Biochemist: The target is a bacterial DNA-binding protein: MPKTKNLGIDLTPPAEVALAAEKGLALRRKYKRGGTNVGVARARDLKGRKSLSTQTIKRMVYFFQRHEIDKQAENFGNEDDPSAGYVAWLLWGGDPGRAWAEKLAAEIKASEGKPKDG

The starting nanobody, numbered sequentially along its chain, is: EVQLVESGGGLVQPGGSLTLSCAASGFTFSSKSMAWYRQAPGKKRELVAGISSSLFTKYMDSVKGRFTISRDNAKNSVYLQMNSLRAEDTAVYYCATNLKIRGVYTNVWGQGTLVTVSS

In silico complex, binder last:
């Protein structure tokens, strides 16, 4: 029984997030750059479309905020010679992953503010 | 039309200070990271400093502690405060960003502003 249904918030990665993570893993294998062990583990969970924890959603938002600056590399988005930052960005779900995680983080915050005796 | 317009370059003595400004238009500035690059004659362009939309910053090692990047979202502007300037800081300084235009990540550059550090 998935715990995300009990919260009223579906924490399963959408298909476009899983596809971004898969691309990140493929580029990392091909060019042998980008990402940490945490990033690779994240990508595997996203690719597998496993339901995530609320804490993982918050960690994704923090990752995207902290690493947005890496978009300034001249070869960000270049799949024929990707920057390490681009590979890492994709491992965490890429732009679709950022949009999804930010939406869910807002929903989680709103649910945490609900009155107790509803 | 996306535009980045730098200003504030000039001639300064070693140890002096300058503030560079970059006015941005044609995109949602508050949601994008911004950067300063520089290029000295005969050298490759290099990233000097960056600032994210969430105010995380990054600096090249040789400018840490001397340069400060900042932004003002109300004015669509990014700044580079340069202190303790050295001769090796002489370069054309470029404001830059990377935007996703029609699905393609695209580098956008200003025309640059010259900083000359000379005694």

Structural biologist: Every structure and effect on binding here is a computational prediction, not a measurement.

Biochemist: Would S33K/M34Y in the binder help or hurt the interaction?

Structural biologist: Hurt, badly, by prediction. S33 in CDR1 sits against the target's E68 and Q72, hydrogen-bonding to both, while M34 is peripheral. The candidate cannot be placed reliably, perhaps because lysine is too large for that spot.

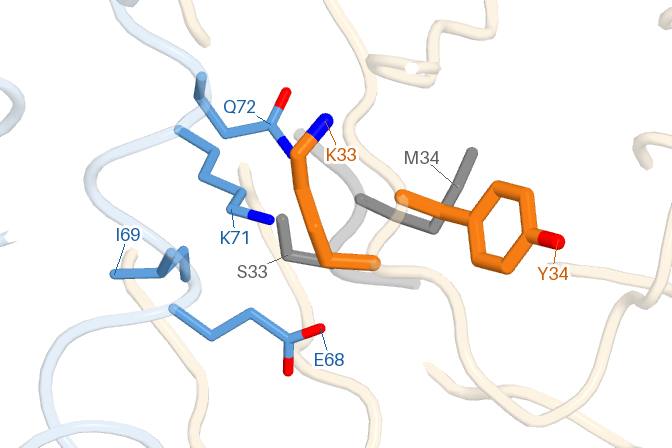
S33K/M34Y near target E68 and Q72, with old side chains gray, new ones orange and target residues blue. In every panel, a dashed line is a polar contact in that particular model; the discussion ignores those that don't recur across predictions.

Biochemist: Is S52H/N107Y worse at binding than the template, our best design so far?

Structural biologist: Yes, far worse in the model. S52 in CDR2 rests against target E68, and N107 in CDR3 hydrogen-bonds to the target backbone at E74. With rings replacing both, no trustworthy arrangement emerges, and either could be responsible.

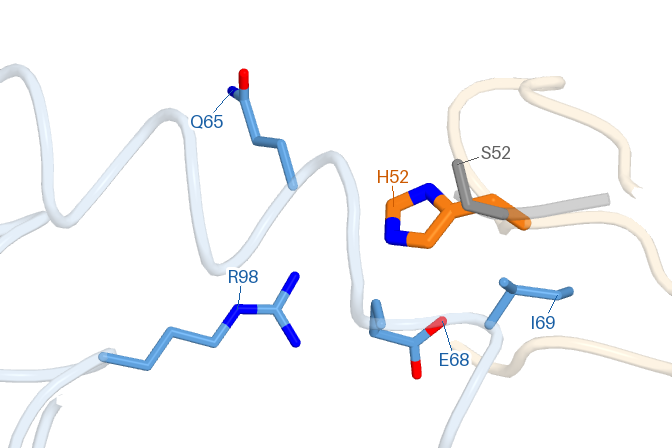
S52H beside target Q65, E68 and I69.

Biochemist: Is S54F/N98Y worth pursuing?

Structural biologist: No, it is predicted to bind worse. Position 54 in CDR2 still meets target Q65, but tyrosine at 98 in CDR3 gives up hydrogen bonds to target K71 and Q72. Contacts with target E74 also go, suggesting that the loop shifts.

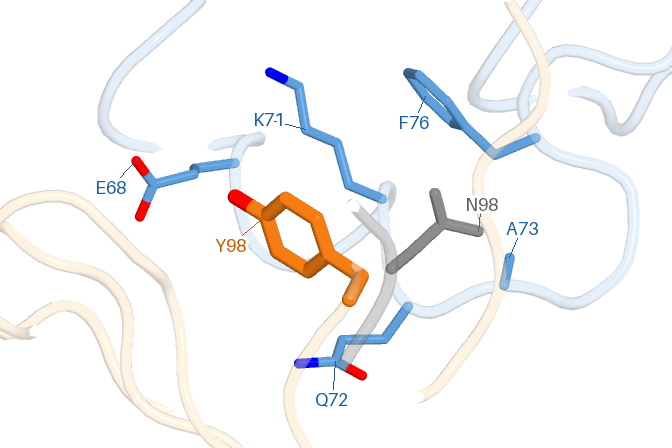
N98Y beside target K71 and Q72.

Biochemist: Would K32Y/S33N help or hurt?

Structural biologist: It is expected to hurt greatly. Y32 finds no lasting partner, while N33 still reaches target E68 and Q72. CDR2 gains hydrogen bonds to E68, but CDR3 loses target E74 and G77. These contacts don't readily explain so large a drop.

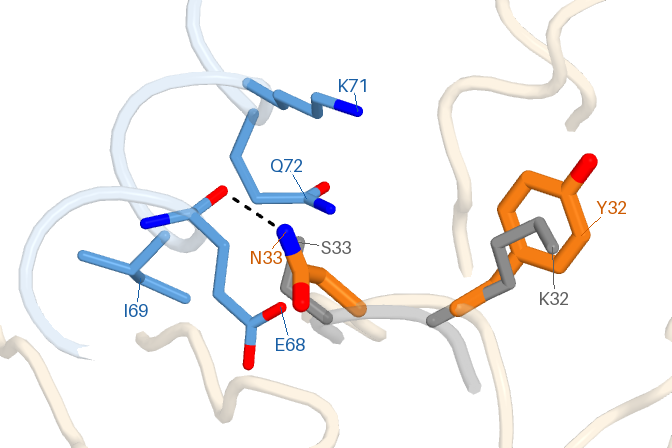
K32Y/S33N near target E68, I69 and Q72.

Biochemist: Is S53Q/Y105L worse than the template?

Structural biologist: Yes, predicted binding is much worse, with no dependable placement. S53 in CDR2 hydrogen-bonds to target E68. Y105 in CDR3 lies against target F76, G77 and Y86 and hydrogen-bonds to D95. Leucine offers neither ring nor hydroxyl, though both swaps may contribute.

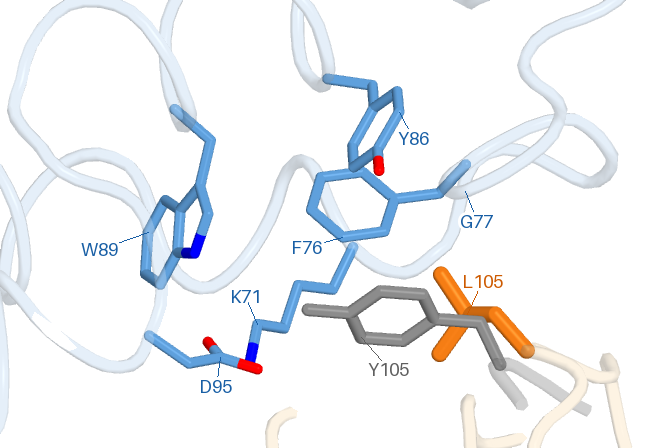
Y105L overlaid on the template's pose, near target F76, Y86 and D95.

Biochemist: Is F56W/N107R worth pursuing?

Structural biologist: Not for binding, which is computed to be about unchanged. W56 in CDR2 keeps target Y62 and R66 but loses Q65. R107 trades the hydrogen bond to target E74 for bonds to Q72 and A73. The starting design remains the template.

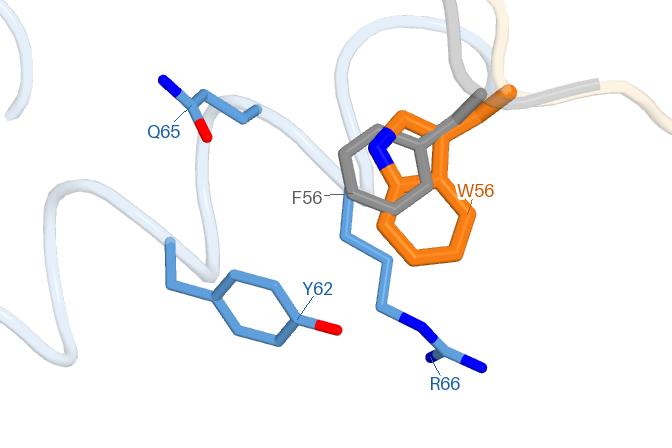
F56W beside target Y62, Q65 and R66.

Biochemist: Would S53Y/N98Y help or hurt?

Structural biologist: Hurt, severely, in the prediction. Y53 reaches target Q65 and R98, but serine's hydrogen bonds to E68 disappear. Y98 loses the bond to target K71's backbone, and N107 again releases target E74. A disturbed CDR3 is a plausible cause.

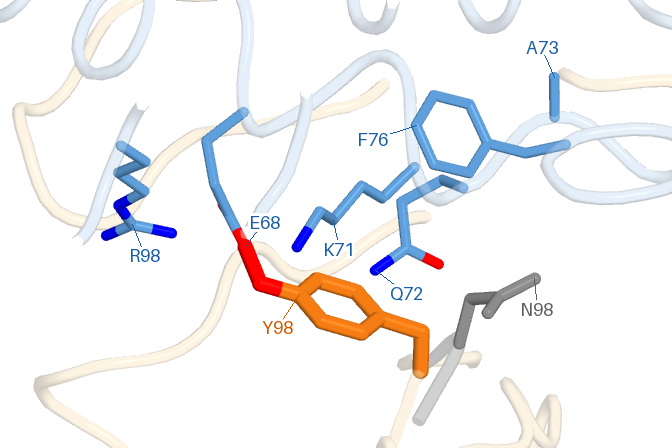
N98Y near target E68, K71 and Q72.

Biochemist: Does K100Y/N107R bind worse than the template?

Structural biologist: No, it is predicted to bind better, and becomes the template. Y100 in CDR3 rests against target D95, replacing a salt bridge. R107 hydrogen-bonds to the target backbone at K71, Q72 and A73, where a helix ends and exposed carbonyls should suit arginine. That swap brings no gain alongside F56W, so tyrosine or the pairing may matter.

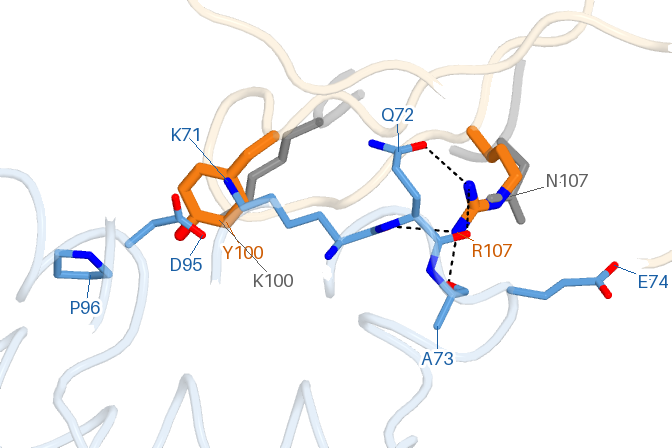
K100Y/N107R with target K71, Q72, A73 and D95.

Biochemist: Is Y105F/R107Q worth taking further?

Structural biologist: No, modelled binding is far worse, and the complex is uncertain. Phenylalanine lacks the hydroxyl that bonds to target D95, and glutamine lacks arginine's reach and charge at the helix end. Either loss could matter.

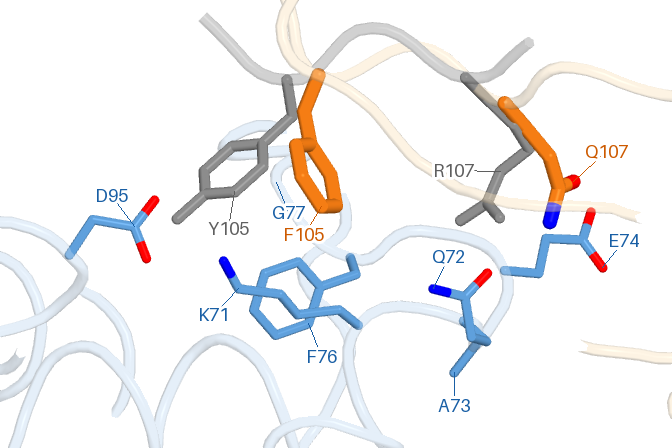
Y105F/R107Q near target Q72, F76 and D95.

Biochemist: Would S31R/S53R help or hurt?

Structural biologist: Hurt, the model says. R31 in CDR1 stays at the fringe. R53 forms a salt bridge with target E102, but loses serine's side-chain bond to E68 and approaches the target's positive R98, which may outweigh the gain.

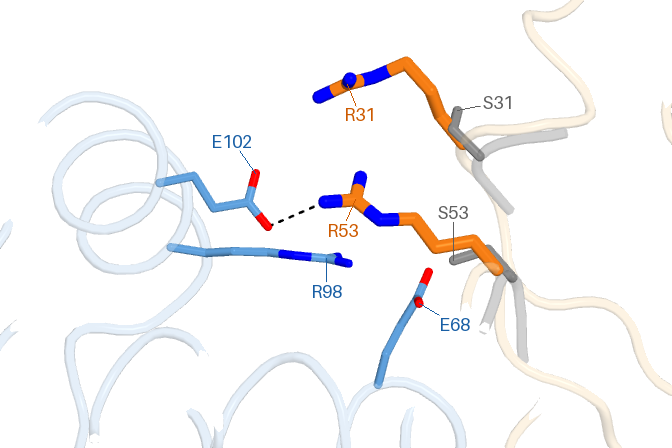
S31R/S53R near target E68, R98 and E102.

Biochemist: Is I51L/F56L worse than the template?

Structural biologist: No, their predicted binding is comparable. Position 51 only grazes target I69 either way, and L56 keeps target R66 while losing Q65. The ring at 56 seems dispensable, but the template stays as it is.

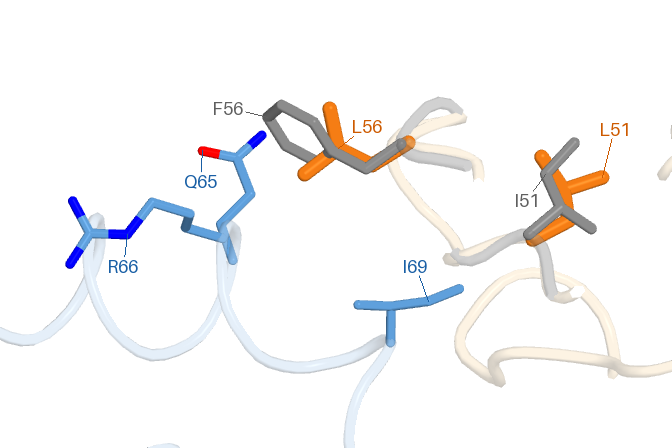
I51L/F56L near target Q65, R66 and I69.

Biochemist: Is N98D/Y100K worth pursuing?

Structural biologist: No, it is expected to bind far worse, with no convincing placement. N98 hydrogen-bonds to target K71's backbone, and aspartate cannot donate such a bond. Restoring lysine also removes the ring against target D95, so the blame may be shared.

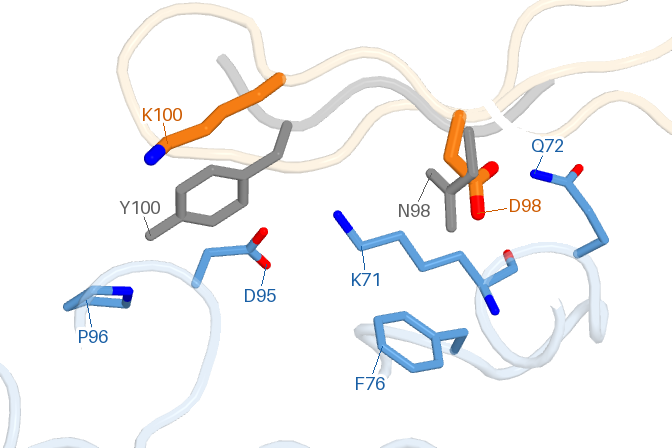
N98D/Y100K overlaid on the template's pose, near target K71 and D95.

Biochemist: Would S33G/F56L help or hurt?

Structural biologist: Help, by prediction, and both swaps enter the template. G33 sheds serine's side-chain contacts but keeps its backbone bond to target Q72, while L56 rests on target R66. Since F56L is neutral alongside I51L, glycine is the likelier contributor, perhaps by easing a tight fit against the helix.

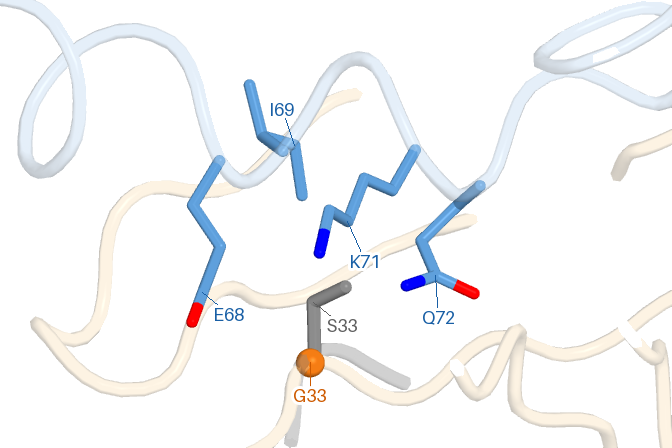
S33G beside target E68 and Q72.

Biochemist: Is Y100R/Y105M worse than this template?

Structural biologist: Yes, far worse as computed, and the candidate has no reliable orientation. Both binder tyrosines touch target D95, and Y105 also covers target F76, G77 and Y86. Flexible side chains probably replace those flat surfaces poorly.

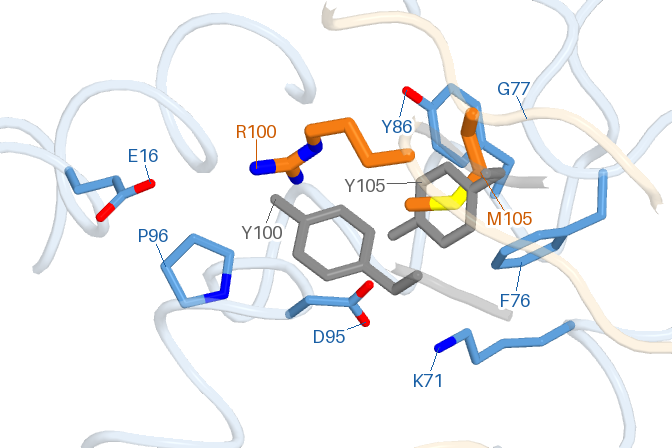
Y100R/Y105M near target F76, Y86 and D95.

Biochemist: Is S53D/L56I worth keeping?

Structural biologist: Not for binding; the prediction hardly moves, so the template stands. D53 forms a salt bridge with target R98 but sits near the negative E68, and those effects may cancel. I56 keeps target R66 and adds I69.

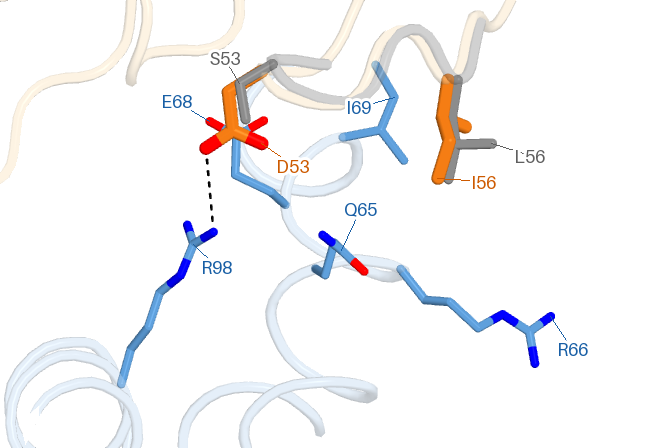
S53D/L56I with target R66, E68, I69 and R98.

Biochemist: Would G33N/G50E help or hurt?

Structural biologist: Hurt, sharply, in the model, which finds no credible complex. G33 lies against target Q72, and G50 in CDR2 skims target I69. Added side chains may crowd the helix, and glutamate brings negative charge toward an already acidic stretch.

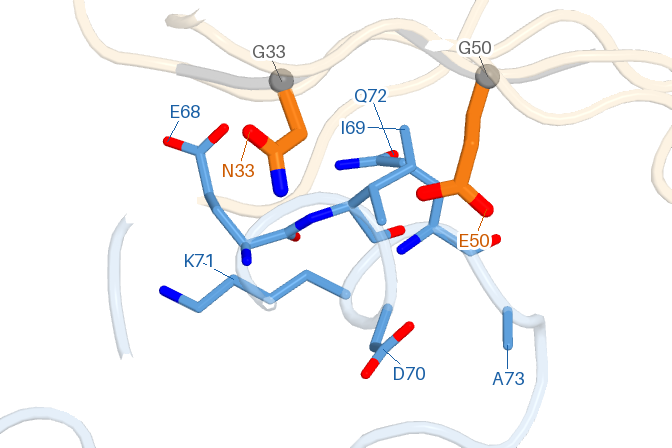
G33N/G50E overlaid on the template's pose, near target E68, I69, D70 and Q72.

Biochemist: Does G33S/Y100R bind worse than the template?

Structural biologist: Yes, it is predicted to. S33 recovers its contacts with target E68 and Q72, but R100 only brushes target D95 and P96, and packing loosens elsewhere. Either swap could be responsible, and extra hydrogen bonds evidently guarantee nothing.

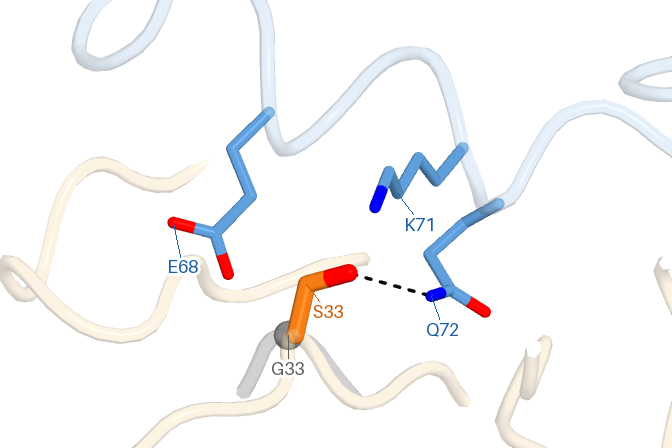
G33S beside target E68, K71 and Q72.

Biochemist: Is K32N/S53Y worth pursuing?

Structural biologist: Yes, predicted binding improves, and this becomes the template. N32 remains marginal, while Y53 lies across target F64, Q65, E68 and R98 and hydrogen-bonds to E102. The binder's S31, G33 and S54 gain hydrogen bonds too. S53Y fares badly in the earlier pairing with N98Y, so keeping the binder's N98, or having G33 or N32, may make the difference.

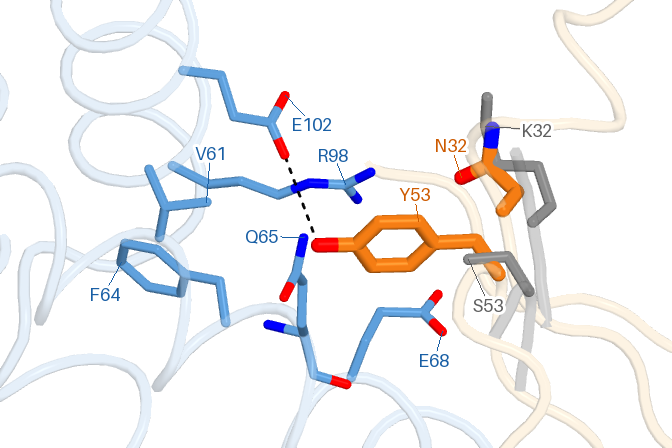
K32N/S53Y with target F64, Q65, E68, R98 and E102.

Biochemist: Would M34L/I51V help or hurt?

Structural biologist: Neither, really, by prediction, so they are not adopted. These conservative swaps stay at the margins of target Q72 and I69, respectively. Y53 loses its bond to target E102, which suggests that bond is not essential.

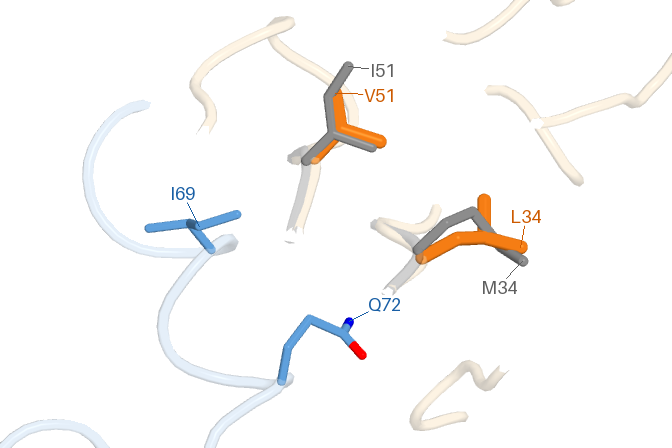
M34L/I51V near target I69 and Q72.

Biochemist: Which design is best overall?

Structural biologist: The one carrying K32N/S33G/S53Y/F56L/K100Y/N107R. Its interface is confidently modelled, and it is predicted to bind far better than the start.

Its sequence is: EVQLVESGGGLVQPGGSLTLSCAASGFTFSSNGMAWYRQAPGKKRELVAGISYSLLTKYMDSVKGRFTISRDNAKNSVYLQMNSLRAEDTAVYYCATNLYIRGVYTRVWGQGTLVTVSS

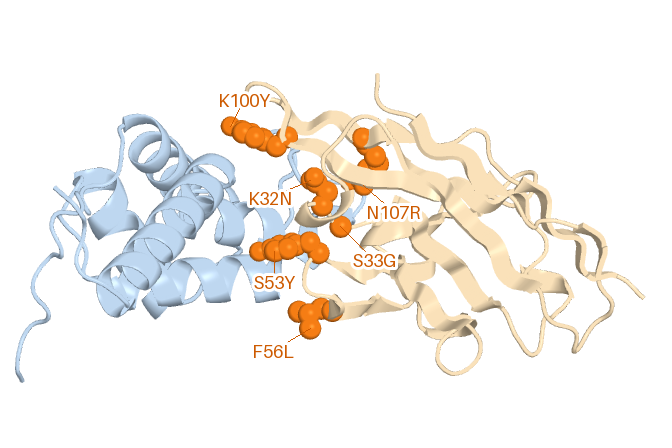
The final complex, with the target pale blue, the binder pale orange and changed side chains as orange spheres.

Biochemist: What does this target want from a binder?

Structural biologist: The predictions favor a close fit along the target helix from F64 to Q72. On the binder, that means glycine at 33, where the backbone does the bonding, and, in this setting, tyrosine at 53 reaching across to target R98. Position 56 accepts several hydrophobic side chains. Framework residues A35, Y37, L47 and K58 also meet the helix, though no candidate tests them.

In CDR3, they favor hydrogen-bond donors, N98 and R107, facing the target backbone at the helix end. They also favor Y100 against target D95 and P96, and Y105 against target F76, G77, Y86 and D95.

They argue against larger residues at binder position 33, against replacing N98 or Y105, and possibly against bulk at 50 or 52. Charge at 53 brings no predicted gain, probably because the target has both signs nearby. Because every candidate pairs two swaps, these preferences for individual positions remain inferences.